# Nanobody designs against SsgA

The target was the sporulation and cell division protein SsgA from Actinomycetospora.

Target sequence: MRVPVVLELVRADRPPVPARVELRYTGAEPYAVLLAFPTAHAREVVWRFSRALLAQGLIEAAGEGDVRLRPLDAPGPDEVVEIELRSPGERALFRAPHEVLRAYLARTQEHIAFGTEHEWLDLDHAVAMLRLAPPTSGVRDVG

Starting nanobody, numbered sequentially along the chain: DVQLQASGGGSVQAGGSLRLSCVASQNISSFISIGWYRQVPGSQRERVALIIAGREIYAGSVEGRFTISRDNAKNSIYLQMNNLKPEDSAVYYCRAMNNNVYWGQGTQVTVSS

This is the structural model for those sequences.
């Protein structure tokens, strides 16, 4: 699932600029959401973080590692969520409409309900357990 | 369209208990979050307790005294309020969120000293 969205990139001492990005969700990673930023020449930077963190950030300030979210305005049609992304020596601040983020999460919920994510990993786990036996290379860890 | 019907408010002496109920017109497991807010006149609504992303979260002022729970078969959530204090007096609102935000009508809780 891929949802194109427009965020605002917050800049020090300058007006914010629009950032066209893409929100992604896949059943292969049911606990995670992906935020994809296009760069030059059809390249992209992808941030992976907890779907539960995103949901909590719609209600109150929440953070995990290099990703922090907080609602900035009172509830209403103009409510925005600040998204802070940190990397070594750098941070970026974005603003997303609250409506856009909750619509995205609602679509992920229709696909995989919160609290049921482990059920979607049971098949993948079973396949991974079968792969613990080495098929060709000879040596494997004792599991 | 989602409708939320809150009930169970009333008057109680300090130290007493009340149980609030909220019945949704659709399956409550479909919401990103569902729970309770409260409002004292002249103030903004504040979060009391929510079920969100499979977790229960509480305002610090009610933690250990209030318990949120749900019954999916009845499309209902509940707020068990124990050891009530006069400062818990407010209008309590049920709130649900999916792609939209829905509010129920308020139910008054009054705690007398």
């Amino acid at each position: 699932m891929r949802v194109p969205v427009v965020l605002e990139l917050v800049r020090a001492d300058r007006p914010p600029v629009p950032a066209r990005v893409e929100l992604r969700y896949t059943g292969a990673e049911p606990y995670a959401v992906l935020l994809a930023f296009p760069t030059a020449h059809a390249r992209e930077v992808v941030w992976r973080f907890s779907r539960a963190l995103l949901a909590q950030g719609l209600i109150e300030a929440a953070g995990e590692g290099d990703v922090r979210l907080r609602p900035l305005d009172a509830p209403g049609p103009d409510e925005v969520v600040e998204i802070e992304l940190r990397s070594p020596g750098e941070r970026a601040l974005f603003r997303a409409p609250h409506e856009v983020l909750r619509a995205y999460l609602a679509r992920t919920q229709e696909h995989i309900a919160f609290g049921t994510e482990h059920e979607w990993l049971d098949l993948d786990h079973a396949v991974a357990m079968l792969r613990l036996a080495p098929p060709t290379s000879g040596v494997r860890d004792v599991g | 369209d989602v409708q939320l019907q809150a009930s169970g408010g009333g008057s109680v002496q300090a130290g007493g208990s009340l149980r609030l109920s909220c019945v949704a017109s659709q399956n409550i497991s479909s919401f990103i979050s569902i729970g309770w807010y409260r409002q004292v006149p002249g103030s903004q609504r504040e979060r009391v307790a929510l079920i969100i992303a499979g977790r229960e979260i509480y305002a610090g002022s009610v933690e250990g005294r209030f318990t949120i729970s749900r019954d999916n078969a009845k499309n209902s959530i509940y707020l068990q309020m124990n050891n009530l204090k006069p400062e818990d007096s407010a209008v309590y609102y049920c709130r649900a969120m999916n792609n939209n935000v829905y509010w129920g009508q308020g139910t008054q809780v009054t705690v007398s000293s």

All structures and binding outcomes here came from computation, and none was measured.

Design 1. The replacement was isoleucine 52 to valine, in the binder's CDR2. Ile52 had packed against Ala55 and Ile59 on a target helix. The predicted affinity conferred by valine exceeded that of the starting nanobody, and this design became the running best. Val52 kept the same partners, so the contacts did not explain the gain. The shorter nonpolar side chain may simply have fitted more comfortably.

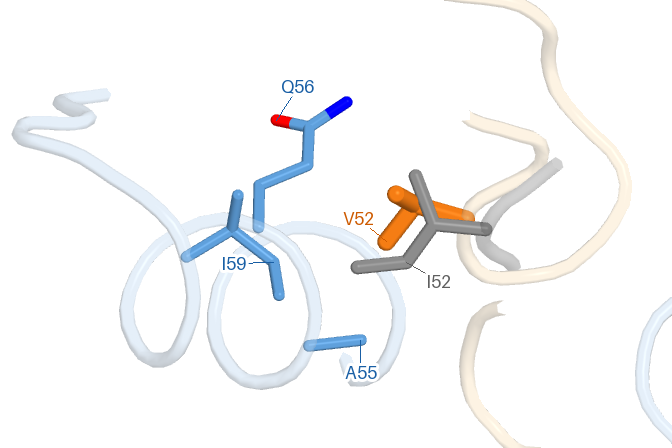
Isoleucine 52 to valine beside target Ala55, Gln56 and Ile59, with the old side chain gray, the new one orange and target residues blue. In every panel, a dashed line is a polar contact in that particular model; the discussion ignores those that don't recur across predictions.

Design 2. The replacements were phenylalanine 31 to tryptophan in CDR1, with methionine 97 to valine and asparagine 99 to serine in CDR3. On the target, Phe31 had grazed Gln109, Met97 had packed against Leu58, Ile59 and Arg102, and Asn99 had touched Ala103 and made a backbone hydrogen bond to Arg102. Computationally, this binder bound very unfavorably compared with the running best. Trp31 gained a backbone hydrogen bond to target Gln109 as binder Ser29 lost its own, and Ser99 kept the bond but left Ala103. Val97 reached only Arg102. Its retreat from the hydrophobic Leu58 and Ile59 was a plausible cause, though not an isolated one.

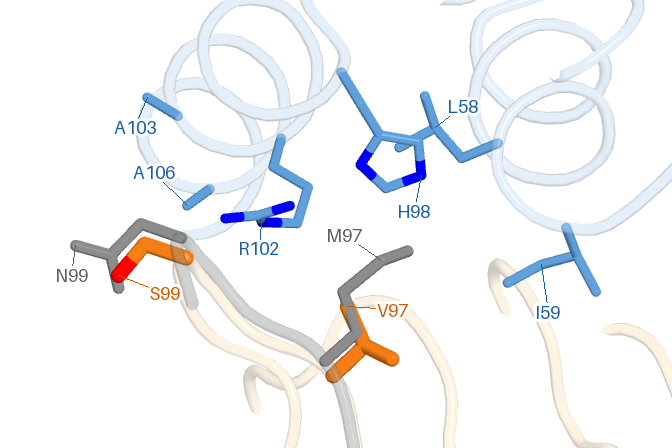
Methionine 97 to valine and asparagine 99 to serine, with target Leu58, Ile59, Arg102 and Ala103.

Design 3. Serine 30 to arginine and phenylalanine 31 to methionine, in CDR1, accompanied asparagine 99 to serine. Ser30 and Phe31 had only brushed target Gln109, while Asn99 had met target Arg102 and Ala103. The predicted change in binding was an increase, and all three were carried forward. Arg30 and Met31 made backbone hydrogen bonds to Gln109, the arginine side chain also bonded to that residue's backbone, and Ser99 kept both partners. Firmer anchoring of CDR1 may have outweighed the loss of binder Ser29's bond and some packing by binder Ile32, but no single replacement could be credited.

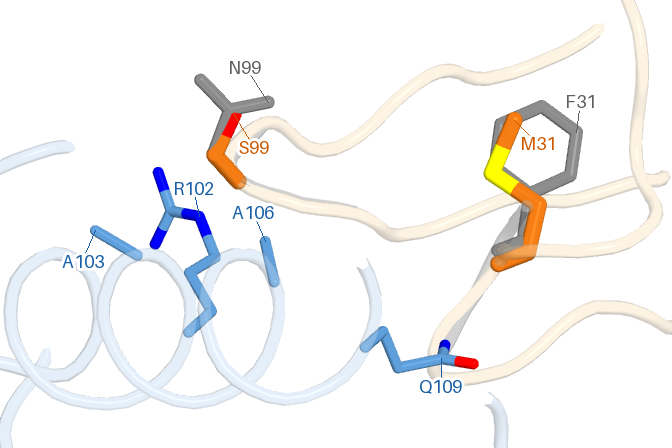
Phenylalanine 31 to methionine and asparagine 99 to serine, with target Arg102, Ala103 and Gln109.

Design 4. The replacements were methionine 97 to glycine and valine 101 to threonine, both in CDR3. Met97 had rested on target Leu58 and Arg102, and Val101 on Arg102. The modelled affinity conferred by the pair trailed far behind that of the running best. Neither new residue held a steady contact, and the binder shifted, losing backbone hydrogen bonds from Met31 and Ser99 while its Arg55 and Ile57 settled against the target. Stripping away nonpolar surface probably unseated CDR3.

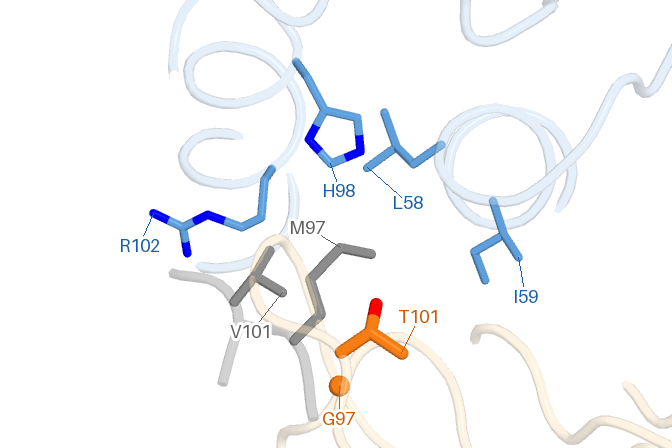
Methionine 97 to glycine and valine 101 to threonine, with target Leu58 and Arg102.

Design 5. The replacement was asparagine 100 to glycine, at a CDR3 position that had only skimmed target Arg102. Computationally, the binder bound comparably to the running best, which stayed in place. Gly100 was just as marginal to the interface, suggesting that the asparagine side chain had contributed little.

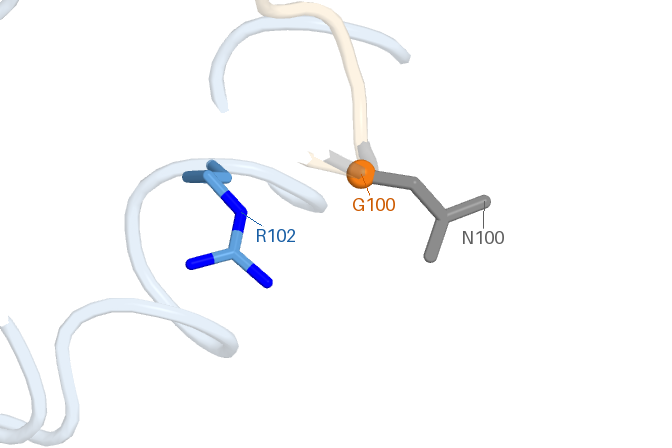
Asparagine 100 to glycine, with target Arg102.

Design 6. Methionine 97 to glycine was tried alone, at the position that had packed against target Leu58 and Arg102. The predicted change in binding was a large decrease, and the replacement was dropped. The binder could not be placed reliably, so there were no new contacts to read. This replacement was therefore enough to produce a loss like that of design 4. Methionine's long nonpolar side chain probably anchored CDR3 between the two target residues, and glycine may also have loosened the loop.

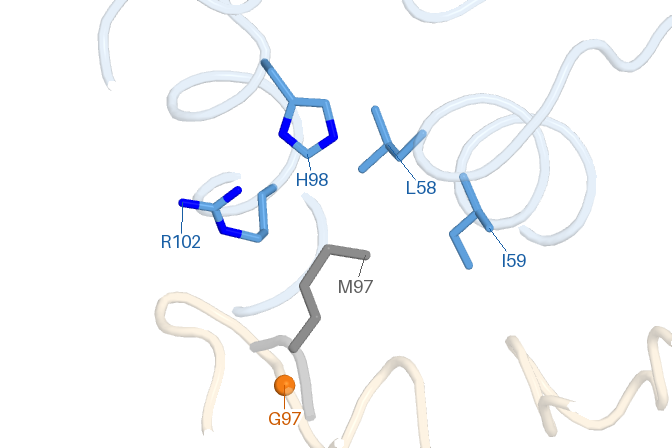
Methionine 97 to glycine, with target Leu58, Ile59, His98 and Arg102.

Design 7. The replacements were glycine 54 to leucine in CDR2 and valine 101 to isoleucine in CDR3. Gly54 had lain at the fringe of Phe114 in a target loop, and Val101 had packed on target Arg102. The predicted affinity conferred by the pair exceeded that of the running best, and both were kept. Leu54 packed against Phe114, while Ile101 reached target Asp78 as well as Arg102. Either larger side chain could have helped by burying more nonpolar surface.

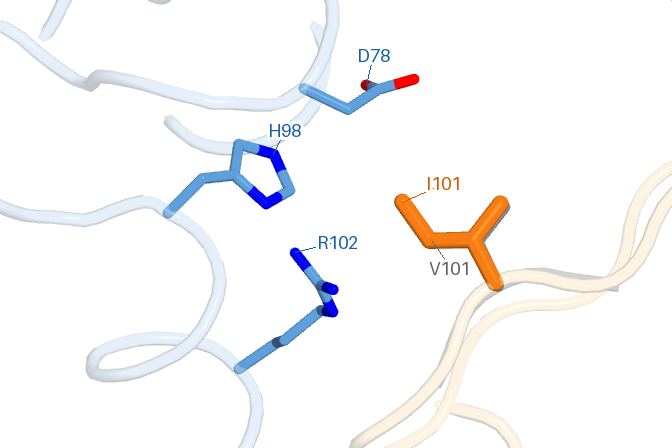
Valine 101 to isoleucine, with target Asp78, His98 and Arg102.

Design 8. Arginine 30 to asparagine came with methionine 97 to glutamate and isoleucine 101 to glutamate. On the target, Arg30 had hydrogen-bonded to Gln109, Met97 had packed on Leu58 and Arg102, and Ile101 on Asp78 and Arg102. Computationally, this binder bound much less favorably than the running best. Asn30 retained only the bond from its backbone. Glu97 formed a salt bridge with Arg102 but left Leu58, and Glu101 had no stable partner. The new charge pairing apparently could not repay the lost packing, and target Asp78 may have repelled Glu101.

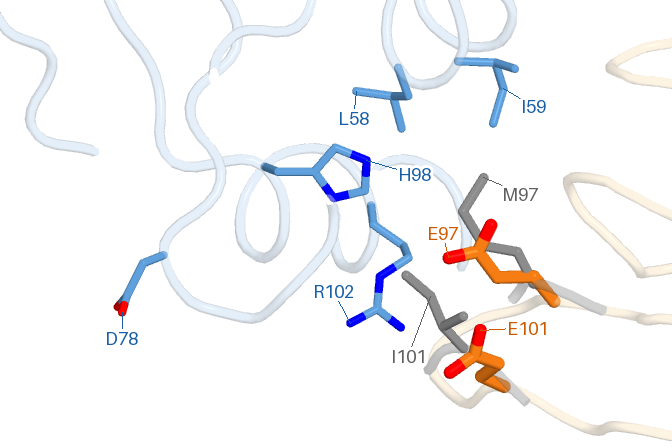
Methionine 97 and isoleucine 101 each to glutamate, with target Leu58, Asp78 and Arg102.

Design 9. The replacements were isoleucine 32 to serine in CDR1 and arginine 95 to tyrosine in CDR3. Ile32 had packed against target Ala55, Arg102 and Leu105, and Arg95 had formed a salt bridge with target Asp78. Essentially no change in binding was predicted, and neither was adopted. Ser32 stayed on Leu105 and hydrogen-bonded to target Gln109, while Tyr95 packed on target Ile59. The new contacts may have roughly balanced those given up.

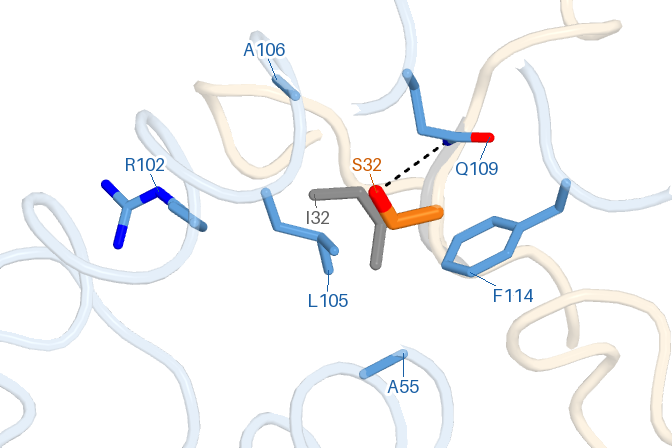
Isoleucine 32 to serine, with target Ala55, Arg102, Leu105 and Gln109.

Design 10. Arginine 30 to glutamate was paired with valine 52 to histidine. Arg30 had bonded to target Gln109, and Val52 had sat against target Ala55, Gln56 and Ile59. The computed affinity conferred by the pair trailed that of the running best. Glu30 hardly met Gln109. His52 packed on Ala55 and Ile59 and bonded to the Ala55 backbone, but it left Gln56, and binder Ala53 came off target Ala52. The bulkier polar ring may have crowded this helix, though the glutamate could share the blame.

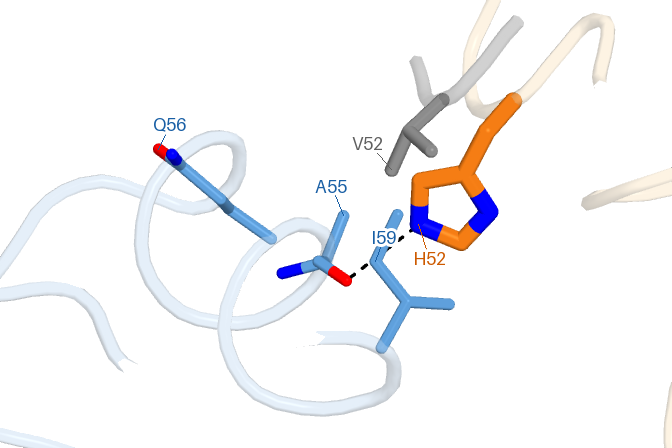
Valine 52 to histidine, with target Ala55, Gln56 and Ile59.

Design 11. The replacement was isoleucine 32 to valine, where the old side chain had touched target Ala55, Arg102 and Leu105. Computationally, the binder bound about as well as the running best, which was retained. Val32 kept Ala55 and Leu105 but no longer reached Arg102, and binder Ile57 picked up target Gln56. As in design 9, position 32 seemed to tolerate a smaller residue that stayed on Leu105.

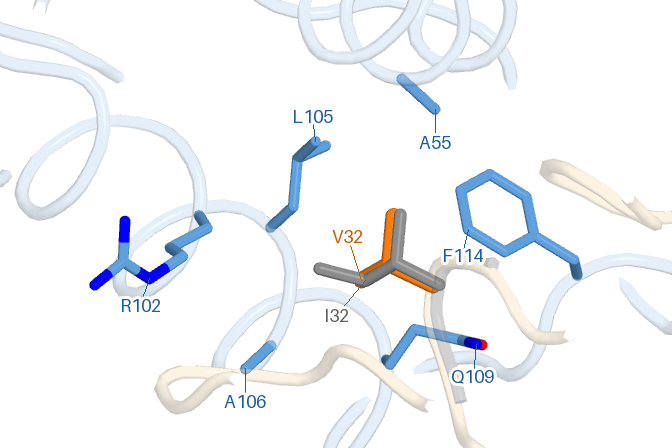
Isoleucine 32 to valine, with target Ala55, Arg102 and Leu105.

Design 12. The replacements were arginine 30 to serine, leucine 54 to glycine and asparagine 100 to glycine. On the target, Arg30 had bonded to Gln109, Leu54 had packed on Phe114, and Asn100 had grazed Arg102. The predicted change in binding was negligible, and the running best stood. All three new residues made only glancing contact, but binder Ser29 regained its backbone hydrogen bond to Gln109, perhaps in compensation. Arg30 and Leu54 thus looked dispensable, which hinted, without proof, that Ile101 had mattered more in design 7.

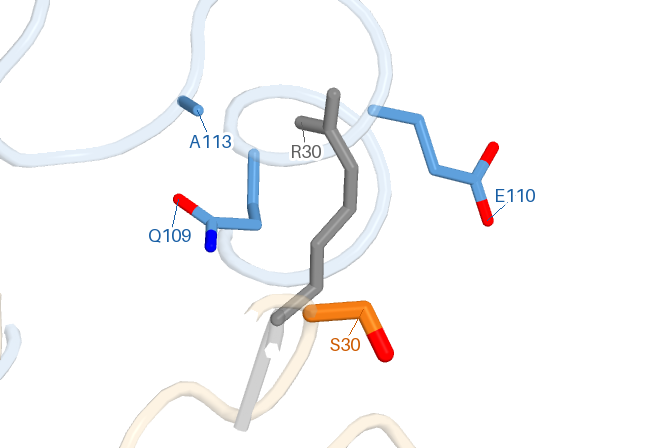
Arginine 30 to serine, with target Gln109, Glu110 and Ala113.

Design 13. Asparagine 100 to arginine was combined with isoleucine 101 to aspartate. Asn100 had brushed target Arg102, and Ile101 had packed against target Asp78 and Arg102. The expected affinity conferred by the pair fell below that of the running best. Arg100 found no lasting contact, and Asp101 only grazed Arg102, forming no salt bridge. Lost packing at position 101 was a likely cause, as with threonine and glutamate there, although each time other replacements were present.

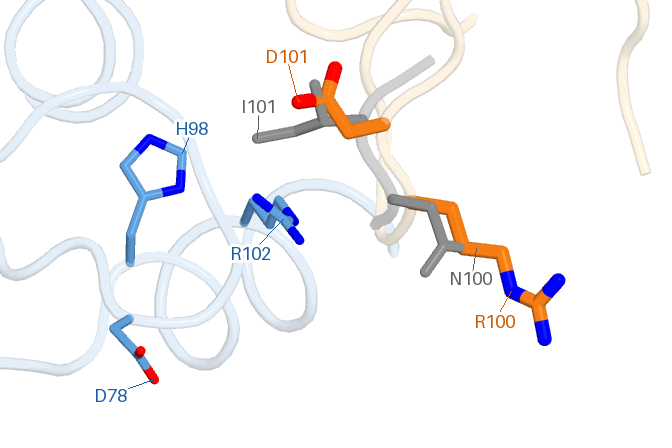
Asparagine 100 to arginine and isoleucine 101 to aspartate, with target Asp78, His98 and Arg102.

Design 14. The replacements were serine 33 to tyrosine in CDR1, valine 52 to lysine and isoleucine 101 to leucine. On the target, Ser33 had skimmed Ile59, Val52 had packed on Ala55, Gln56 and Ile59, and Ile101 on Asp78 and Arg102. Computationally, this binder bound far less favorably than the running best. No dependable arrangement of the complex emerged, so the cause remained uncertain. A large ring and a long charged side chain may both have fitted poorly near Ile59.

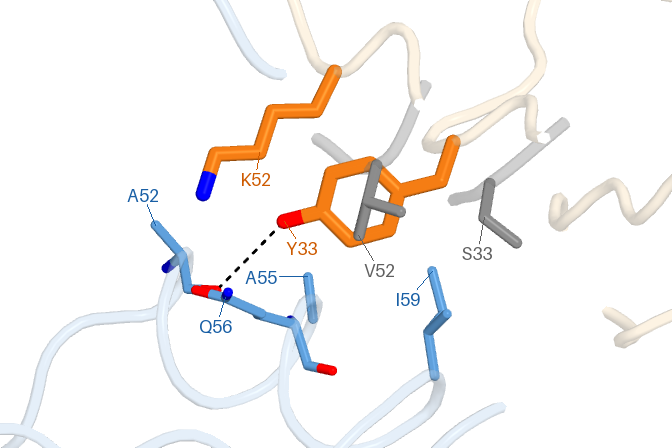
Serine 33 to tyrosine and valine 52 to lysine, with target Ala52, Ala55, Gln56 and Ile59.

Design 15. The replacement was asparagine 98 to tyrosine, at a CDR3 position that had lightly touched target Arg102 and Ala106. No appreciable change in binding was predicted, and it was not kept. Tyr98 packed on target Ala106 and Glu110 and hydrogen-bonded to Glu110. The added contacts did not explain the flat result, though a bond at an exposed edge may gain little over one to water.

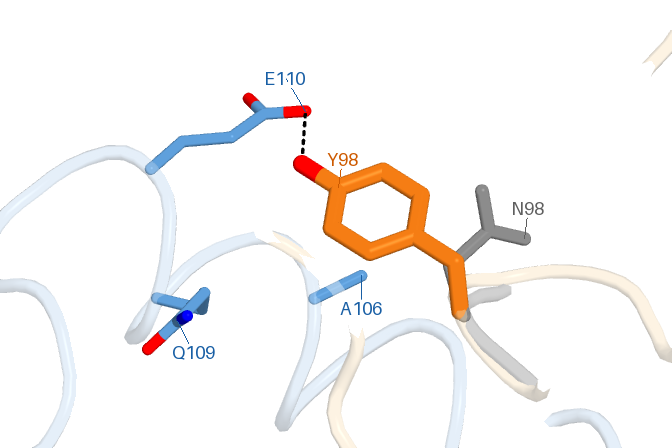
Asparagine 98 to tyrosine, with target Ala106, Gln109 and Glu110.

The overall best was design 7, which carried Arg30, Met31, Val52, Leu54, Ser99 and Ile101. It was predicted to bind far better than the starting nanobody, with a confidently modelled interface.

Final sequence: DVQLQASGGGSVQAGGSLRLSCVASQNISRMISIGWYRQVPGSQRERVALIVALREIYAGSVEGRFTISRDNAKNSIYLQMNNLKPEDSAVYYCRAMNSNIYWGQGTQVTVSS

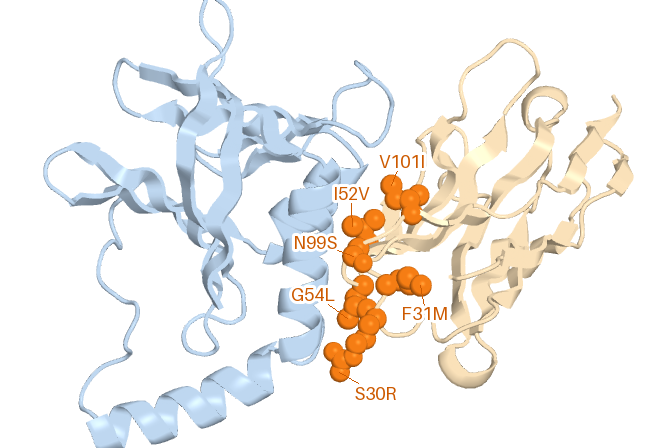
The final complex, with the target pale blue, the binder pale orange and side chains that differ from the start as orange spheres.

The predictions favored nonpolar packing on the target's helices around Ile59 and Arg102. The clearest preference was for the long side chain of binder Met97 against target Leu58 and Arg102. They also favored a compact valine at binder position 52, on target Ala55 and Ile59, and a branched hydrophobic residue such as isoleucine at 101, beside target Asp78 and Arg102. Backbone hydrogen bonds from CDR1 to target Gln109 and from binder position 99 to Arg102 supported this core, as did a salt bridge from framework Arg47 to target Glu60, which was never varied. Binder positions 30, 32, 54, 95, 98 and 100 accepted some substitution.

The predictions disfavored shortening Met97 and, on evidence from combined replacements, placing bulky polar residues at 52 or polar ones at 101. Designs with acidic residues facing target Arg102 also fared worse, suggesting that this arginine served better as a packing surface than as a charge partner.